The starting design was a 77-residue minibinder that sat against strands and loops of its target, primosomal replication protein N from Betaproteobacteria.

Target sequence: MDRNQLLLDAEVLDVGDVRSTPGGIATVALRLRHVSEQVEAGGARTAEVTIDASAFGAVAPKLGALGKGQRIAVKGFLTKRSARSDIPVLHINEFKIIETR

Starting binder: SLADSEKEPKIVFKVPNVAEDVDAVVVQYSETDFVVYVQVNGEYIPHEHPVEASSLEEAIEEVKNNPEDFVPDEYLQ

Binder Pro9, Val27, Tyr37 and Tyr44 gathered around target Pro22, while binder Tyr29 and Asp33 met target Arg19. Binder Pro46 and Glu48 lay against target Phe56, and binder His49, Asp69 and Asp73 reached the target's Arg81–Arg84 loop. All structures and binding effects described here were computed, not measured, and may be mistaken. Each step was compared with the baseline, the best design up to that point.

## Step 1: K7G/P46L/H47D

Binder Lys7 formed a salt bridge with target Asp17, Pro46 rested on target Phe56, and His47 grazed target Phe56 and Arg81. The variant was predicted to bind better and became the baseline. Gly7 made a backbone-to-backbone hydrogen bond with target Ser20, and Leu46 stayed on Phe56. Glycine's flexibility or leucine's larger nonpolar surface may have helped, but neither was isolated.

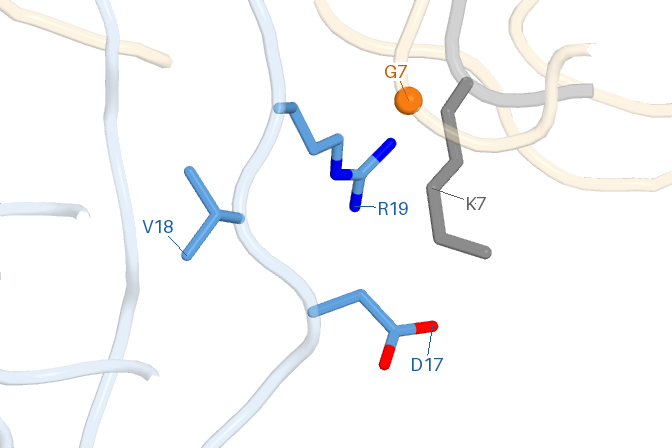
K7G near target Asp17 and Arg19, with the old side chain gray, the new residue orange and target residues blue. Only one of the repeated predictions is pictured each time, with dashes for its possible hydrogen bonds; the text follows the consensus of the predictions, so the two can differ.

## Step 2: V12W/V35A/Y44N/L46I

Binder Val12 and Tyr44 contacted target Pro22, Val35 brushed target Arg19, and Leu46 covered target Phe56. Computed binding went down sharply, and no reliable pose emerged. Crowding one side of Pro22 while removing a ring from another may have spoiled the fit.

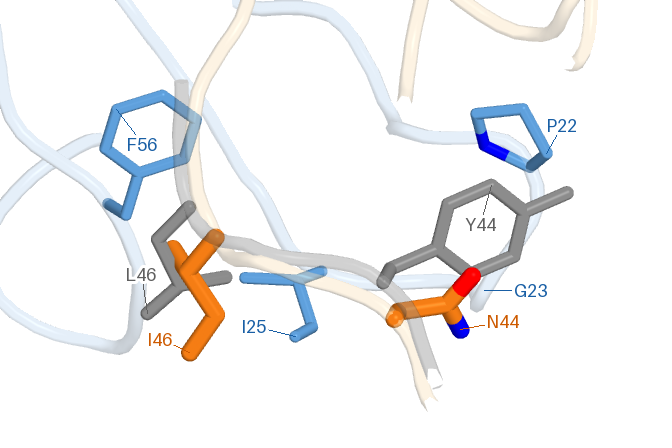
L46I and Y44N with target Pro22, Gly23, Ile25 and Phe56.

## Step 3: V27I/Y37F/Y44R/E48R

Binder Val27, Tyr37 and Tyr44 surrounded target Pro22, and Glu48 lightly touched the target around Phe56. This combination was predicted to bind far worse and could not be placed with confidence. Two added arginines plausibly suited an arginine-bearing site poorly.

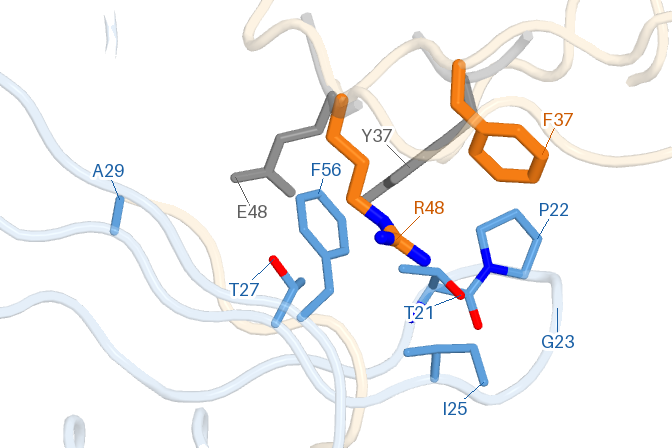
E48R and Y37F, overlaid on the baseline pose, near target Pro22 and Phe56.

## Step 4: P9I

Binder Pro9 lay in a loop against target Ser20. Isoleucine there was predicted to impair binding. It reached target Pro22, but the hydrogen bonds from binder Gly7 and Glu8 to Ser20 disappeared, suggesting that proline's rigid ring had positioned the loop.

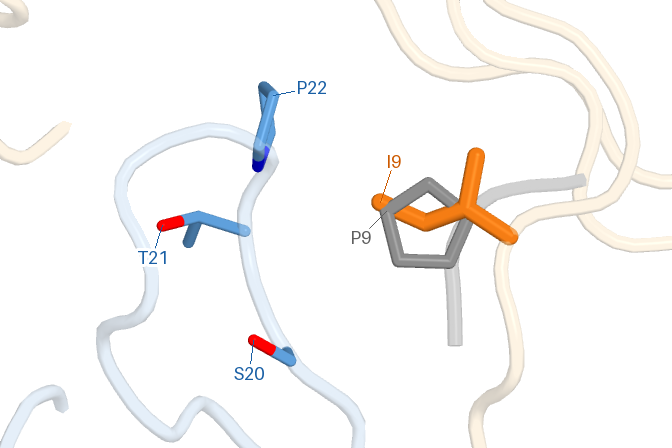
P9I beside target Ser20, Thr21 and Pro22.

## Step 5: V22T

Val22, in the binder's second strand, had no lasting contact with the target. With threonine, computed binding went up, and the substitution was kept. Thr22 also stayed off the interface, but binder Pro9 and Ile11 closed onto target Pro22, while binder Glu8 and Asp73 lost contacts. The benefit was presumably indirect.

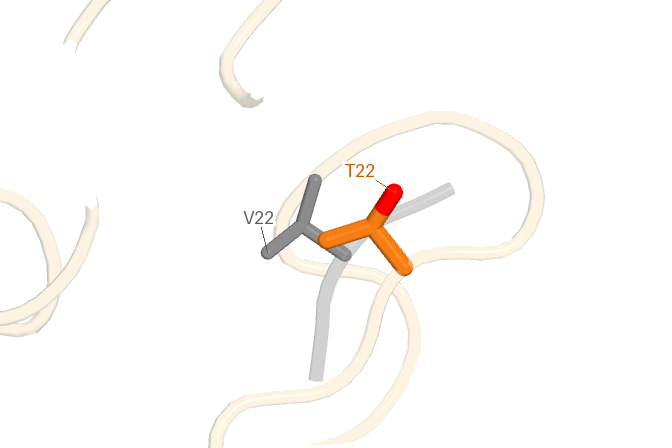
V22T, with no target residue near enough to be drawn.

## Step 6: Y29A/H49E/F70Y/V71D

Binder Tyr29 and His49 hydrogen-bonded to the target backbone at Ser20 and Ala83, respectively, while Phe70 and Val71 skimmed Ala83. The substitutions were predicted to impair binding severely, leaving the pose uncertain. Replacing both hydrogen-bonding side chains was a possible cause.

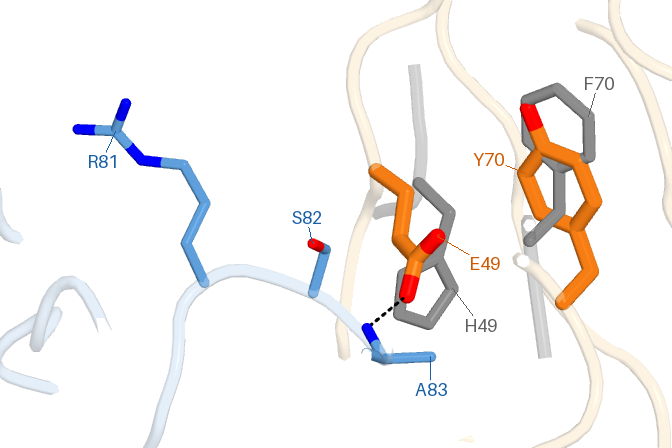
H49E and F70Y beside target Arg81, Ser82 and Ala83.

## Step 7: L2F/A3P/I11V

Binder Leu2 and Ala3 had no persistent target partners, whereas Ile11 leaned on target Pro22. Computed binding was essentially unchanged, so the baseline stood. Phe2 and Pro3 found no partners either, and Val11 only grazed Pro22, so close contact there appeared dispensable.

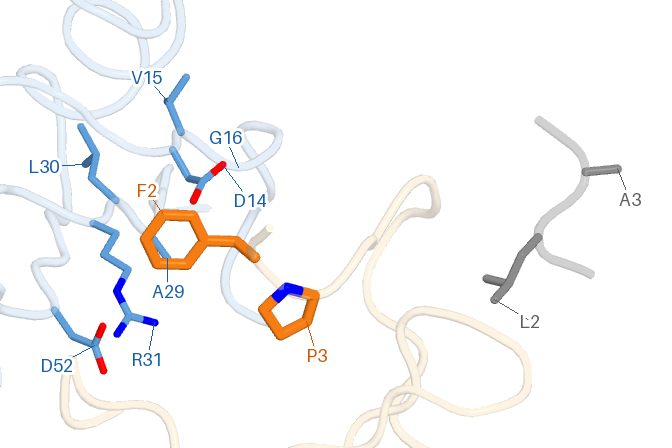
L2F and A3P near target Asp14 and Arg31, with the old binder overlaid on the new pose.

## Step 8: G7R/Y37Q/E48K/P72A

Binder Gly7 bonded to target Ser20, Tyr37 covered target Thr21 and Pro22, Glu48 paired with target Arg19, and Pro72 met target Ala83. The resulting design was predicted to bind much worse, with no dependable pose. Charge reversal beside Arg19 and loss of the tyrosine ring could both have contributed.

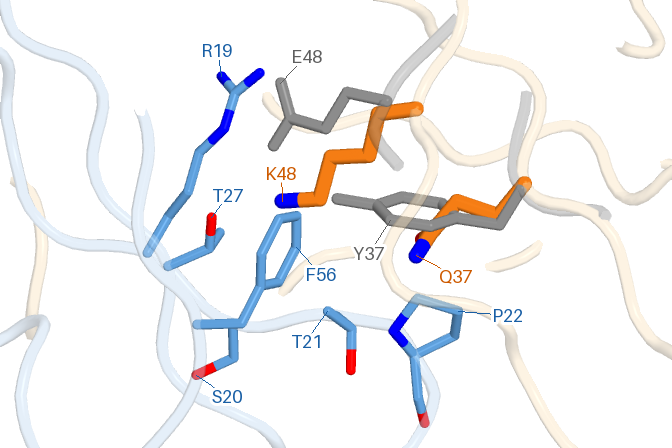
E48K and Y37Q, overlaid on the baseline pose, near target Arg19, Thr21 and Pro22.

## Step 9: P9Q/Y37M/Y44H/D47M

Binder Pro9, Tyr37 and Tyr44 enclosed target Pro22, and Asp47 hydrogen-bonded to target His91. Computed binding fell steeply. The binder had no convincing placement, perhaps because three rings around Pro22 had been replaced at once.

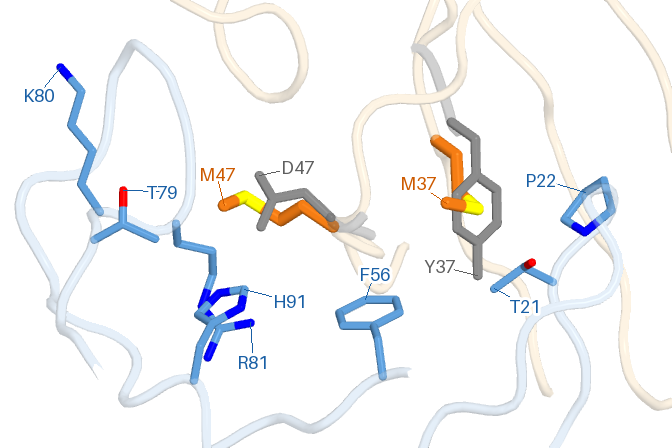
D47M and Y37M with target Thr21, Pro22, Phe56 and His91.

## Step 10: A3P/A19S/D21G/V27A

Of these four binder residues, only Val27 consistently touched the target, at Pro22. The set was predicted to improve binding and was carried forward. Ala27 scarcely reached Pro22, but binder Glu48 settled against target Phe56. Target Arg84 exchanged its salt bridge with binder Asp69 for hydrogen bonds to the backbones of binder Glu68 and Val71. The smaller alanine may have let the binder reseat, although it was not tested alone.

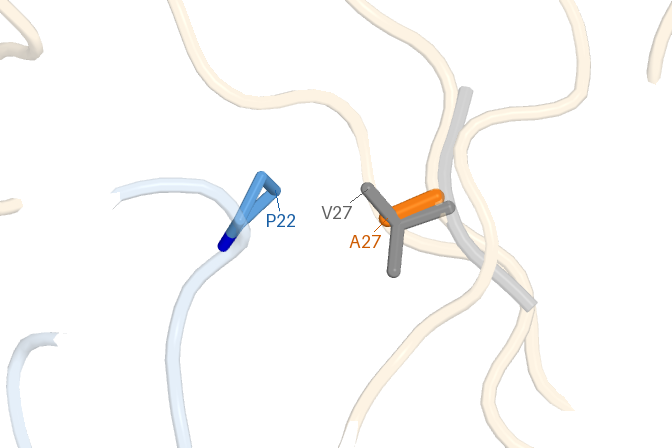
V27A beside target Pro22.

## Step 11: Y29Q/E48P/V71Y

Binder Tyr29 and Glu48 both engaged target Arg19, and the Val71 backbone bonded to target Arg84. Together the substitutions were predicted to impair binding greatly, and the pose was unresolved. Arg19 probably suffered from losing both an aromatic neighbour and a countercharge.

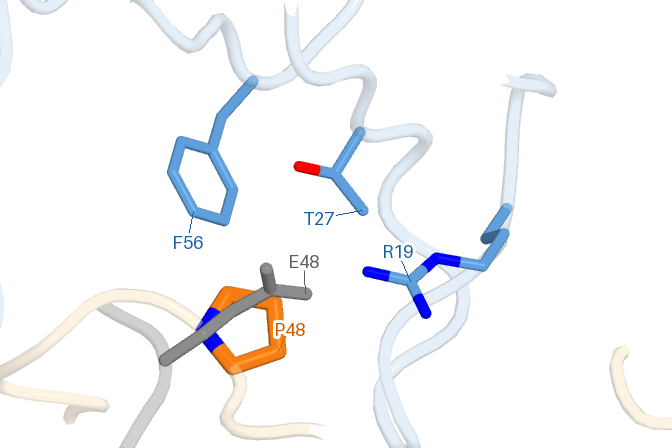
E48P with target Arg19, Thr27 and Phe56.

## Step 12: Y37H

Tyr37, in the binder's third strand, lay across target Thr21 and Pro22. Histidine alone sent computed binding far down. It touched the same two residues, but binder Pro9, Val71 and Pro72 each lost a contact. The larger, less polar tyrosine ring seemed to seat the interface as a whole.

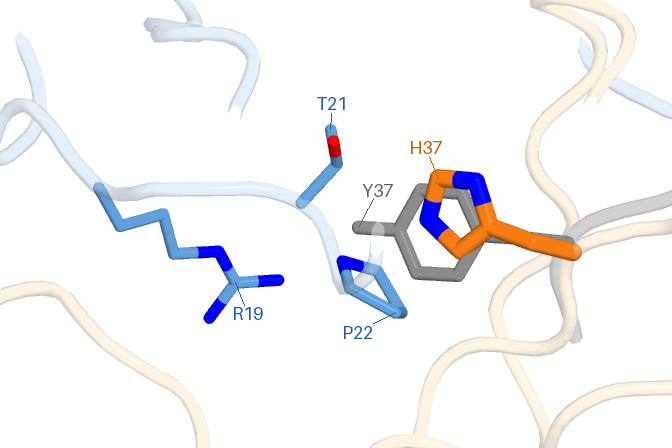
Y37H beside target Arg19, Thr21 and Pro22.

## Step 13: L46F/D47T/P72V/D73E

Binder Leu46 spanned target Ile25 and Phe56, with Asp47 at that patch's edge; Pro72 met target Ala83, and Asp73 paired with target Arg84. The variant was predicted to bind far worse. Phe46 kept both partners and Thr47 remained peripheral, but Val72 and Glu73 disengaged, and three hydrogen bonds to Ala83 and Arg84 vanished. A looser hold on that target loop was the likely cost.

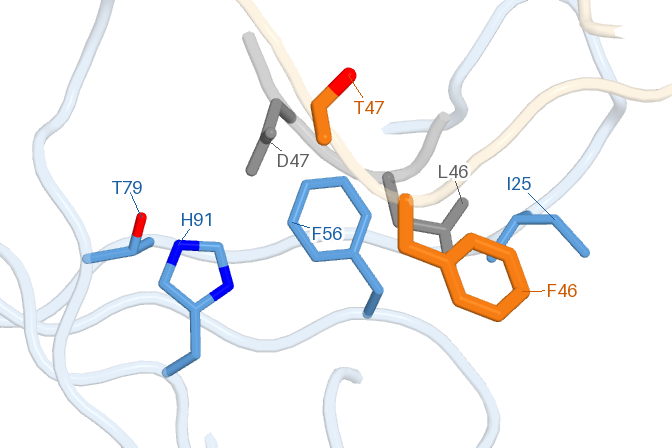
L46F and D47T with target Ile25, Phe56, Thr79 and His91.

## Step 14: D73W

Binder Asp73 formed a salt bridge with target Arg84. Tryptophan was predicted to impair binding severely. It rested on target Lys80 and Ala83, and binder Asp69 took over the bridge, but binder His49 lost Ala83 and binder Glu48 lost its bridge to target Arg19. The bulky ring may have displaced more useful interactions than it supplied.

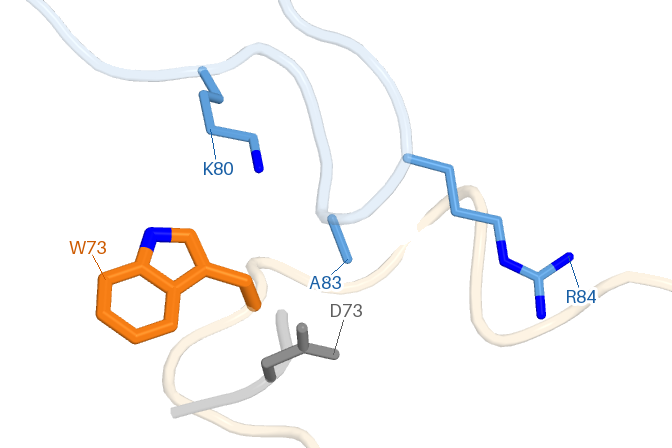
D73W beside target Lys80, Ala83 and Arg84.

## Step 15: A27T/H49F/D73H

Binder Ala27 brushed target Pro22, His49 bonded to the target's Ala83 backbone, and Asp73 paired with target Arg84. Computed binding went down. Thr27 contacted Pro22 while binder Pro9 and Ile11 withdrew from it; Phe49 lay on target Arg81 and Ser82, and His73 on Ala83. This packing apparently did not repay the lost hydrogen bond and salt bridge.

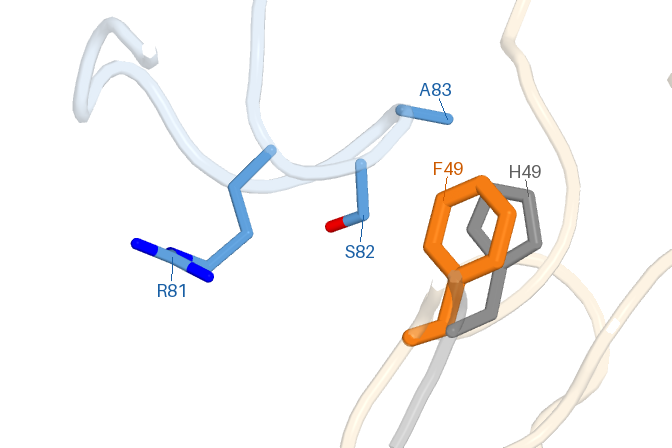
H49F with target Arg81, Ser82 and Ala83.

## Step 16: Y29F

Binder Tyr29 rested on target Arg19 and hydrogen-bonded to the target's Ser20 backbone. Without the hydroxyl, the design was predicted to bind worse. Phe29 still touched both residues, which pointed to the hydrogen bond as the missing contribution.

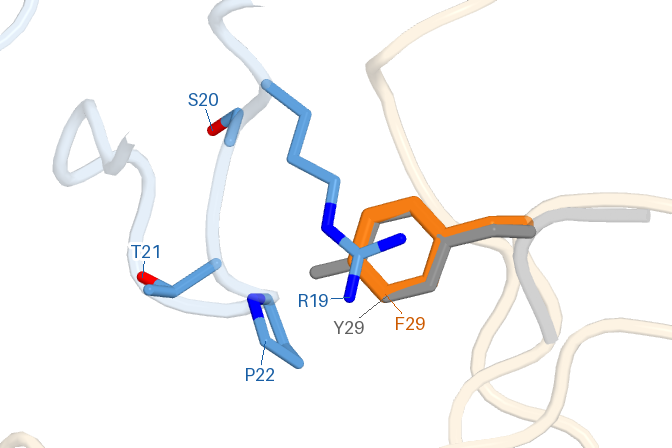
Y29F beside target Arg19 and Ser20.

## Step 17: E6K/I11V/L46N

Binder Glu6 had no regular target partner, Ile11 touched target Pro22, and Leu46 covered target Ile25 and Phe56. A large drop in computed binding followed. Lys6 stayed free and Val11 retained Pro22, but Asn46 lost Ile25, and binder Glu48 lost its bridge to target Arg19. A polar amide probably matched the nonpolar patch poorly.

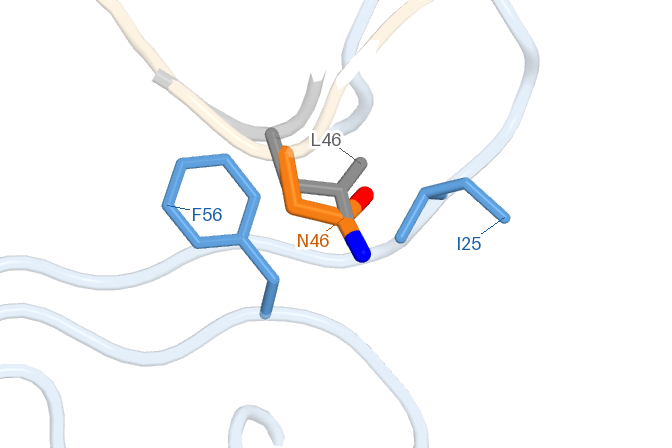
L46N with target Ile25 and Phe56.

## Step 18: G7K/I45P/L46D/H49F

Binder Gly7 bonded to target Ser20, Ile45 lacked a stable contact, Leu46 lay on target Ile25 and Phe56, and His49 held target Ser82 and Ala83. This design was predicted to bind much worse. Lys7 preserved the backbone bond, but Asp46 lost Ile25, Phe49 lost Ala83, and contacts with target Arg84 rearranged. Disturbing two regions together may explain the size of the effect.

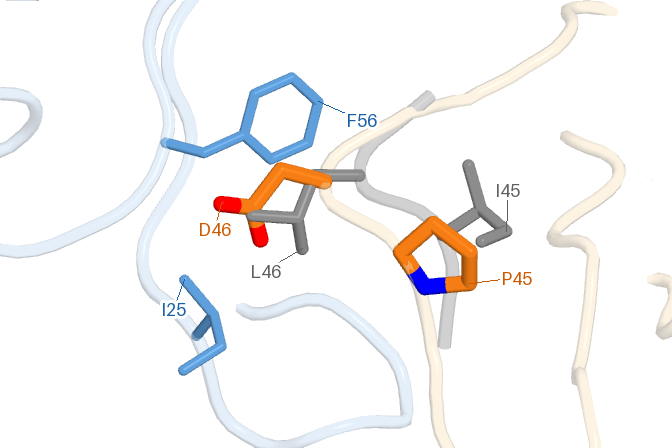
L46D and I45P near target Ile25 and Phe56.

## Step 19: G7K/I11V/L46D

Binder Gly7 and Ile11 met target Ser20 and Pro22, respectively, and Leu46 spanned target Ile25 and Phe56. The substitutions were predicted to impair binding. Lys7 kept the backbone bond and added contact with target Arg19, Val11 kept Pro22, and Asp46 reached only Phe56. Placing a charge against nonpolar side chains was the likeliest penalty.

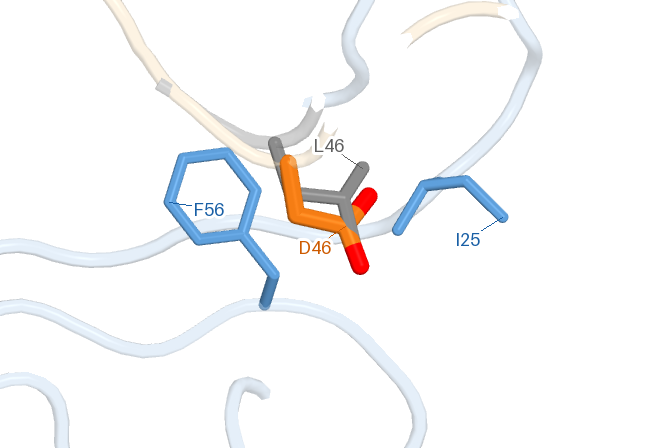
L46D beside target Ile25 and Phe56.

## The resulting design

The best design came from step 10 and combined K7G/P46L/H47D, V22T and A3P/A19S/D21G/V27A. It was predicted to bind far better than the start, through a confidently modelled interface.

Final binder: SLPDSEGEPKIVFKVPNVSEGTDAVVAQYSETDFVVYVQVNGEYILDEHPVEASSLEEAIEEVKNNPEDFVPDEYLQ

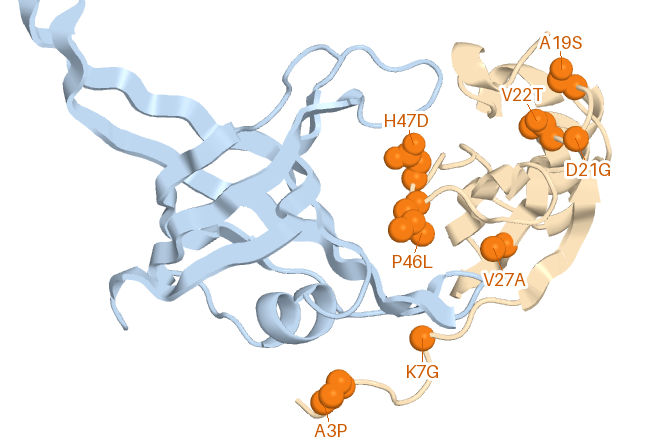
The final complex, with the target pale blue, the binder pale orange and side chains that differ from the start as orange spheres.

The predictions favored enclosing target Pro22 with binder Pro9, Ile11, Tyr37 and Tyr44. Single substitutions supported a rigid proline at position 9 and, especially, the tyrosine ring at 37, whereas valine was tolerated at 11 and alanine sufficed at 27. Target Arg19 and Ser20 were best served by binder Tyr29 with its hydroxyl, acidic side chains at 33 and 48, and a backbone hydrogen bond from position 7 that did not require glycine.

Target Ile25 and Phe56 appeared to prefer a nonpolar leucine at binder position 46, although that evidence came only from combined substitutions. The target's Ser82–Arg84 loop favored hydrogen bonds from binder His49 and the backbones of Glu68 and Val71, together with Pro72 and a short acid at 73. The predictions argued against replacing Tyr37, removing the hydrogen-bonding groups at 29 or 49, making 46 polar, or adding bulk at 73.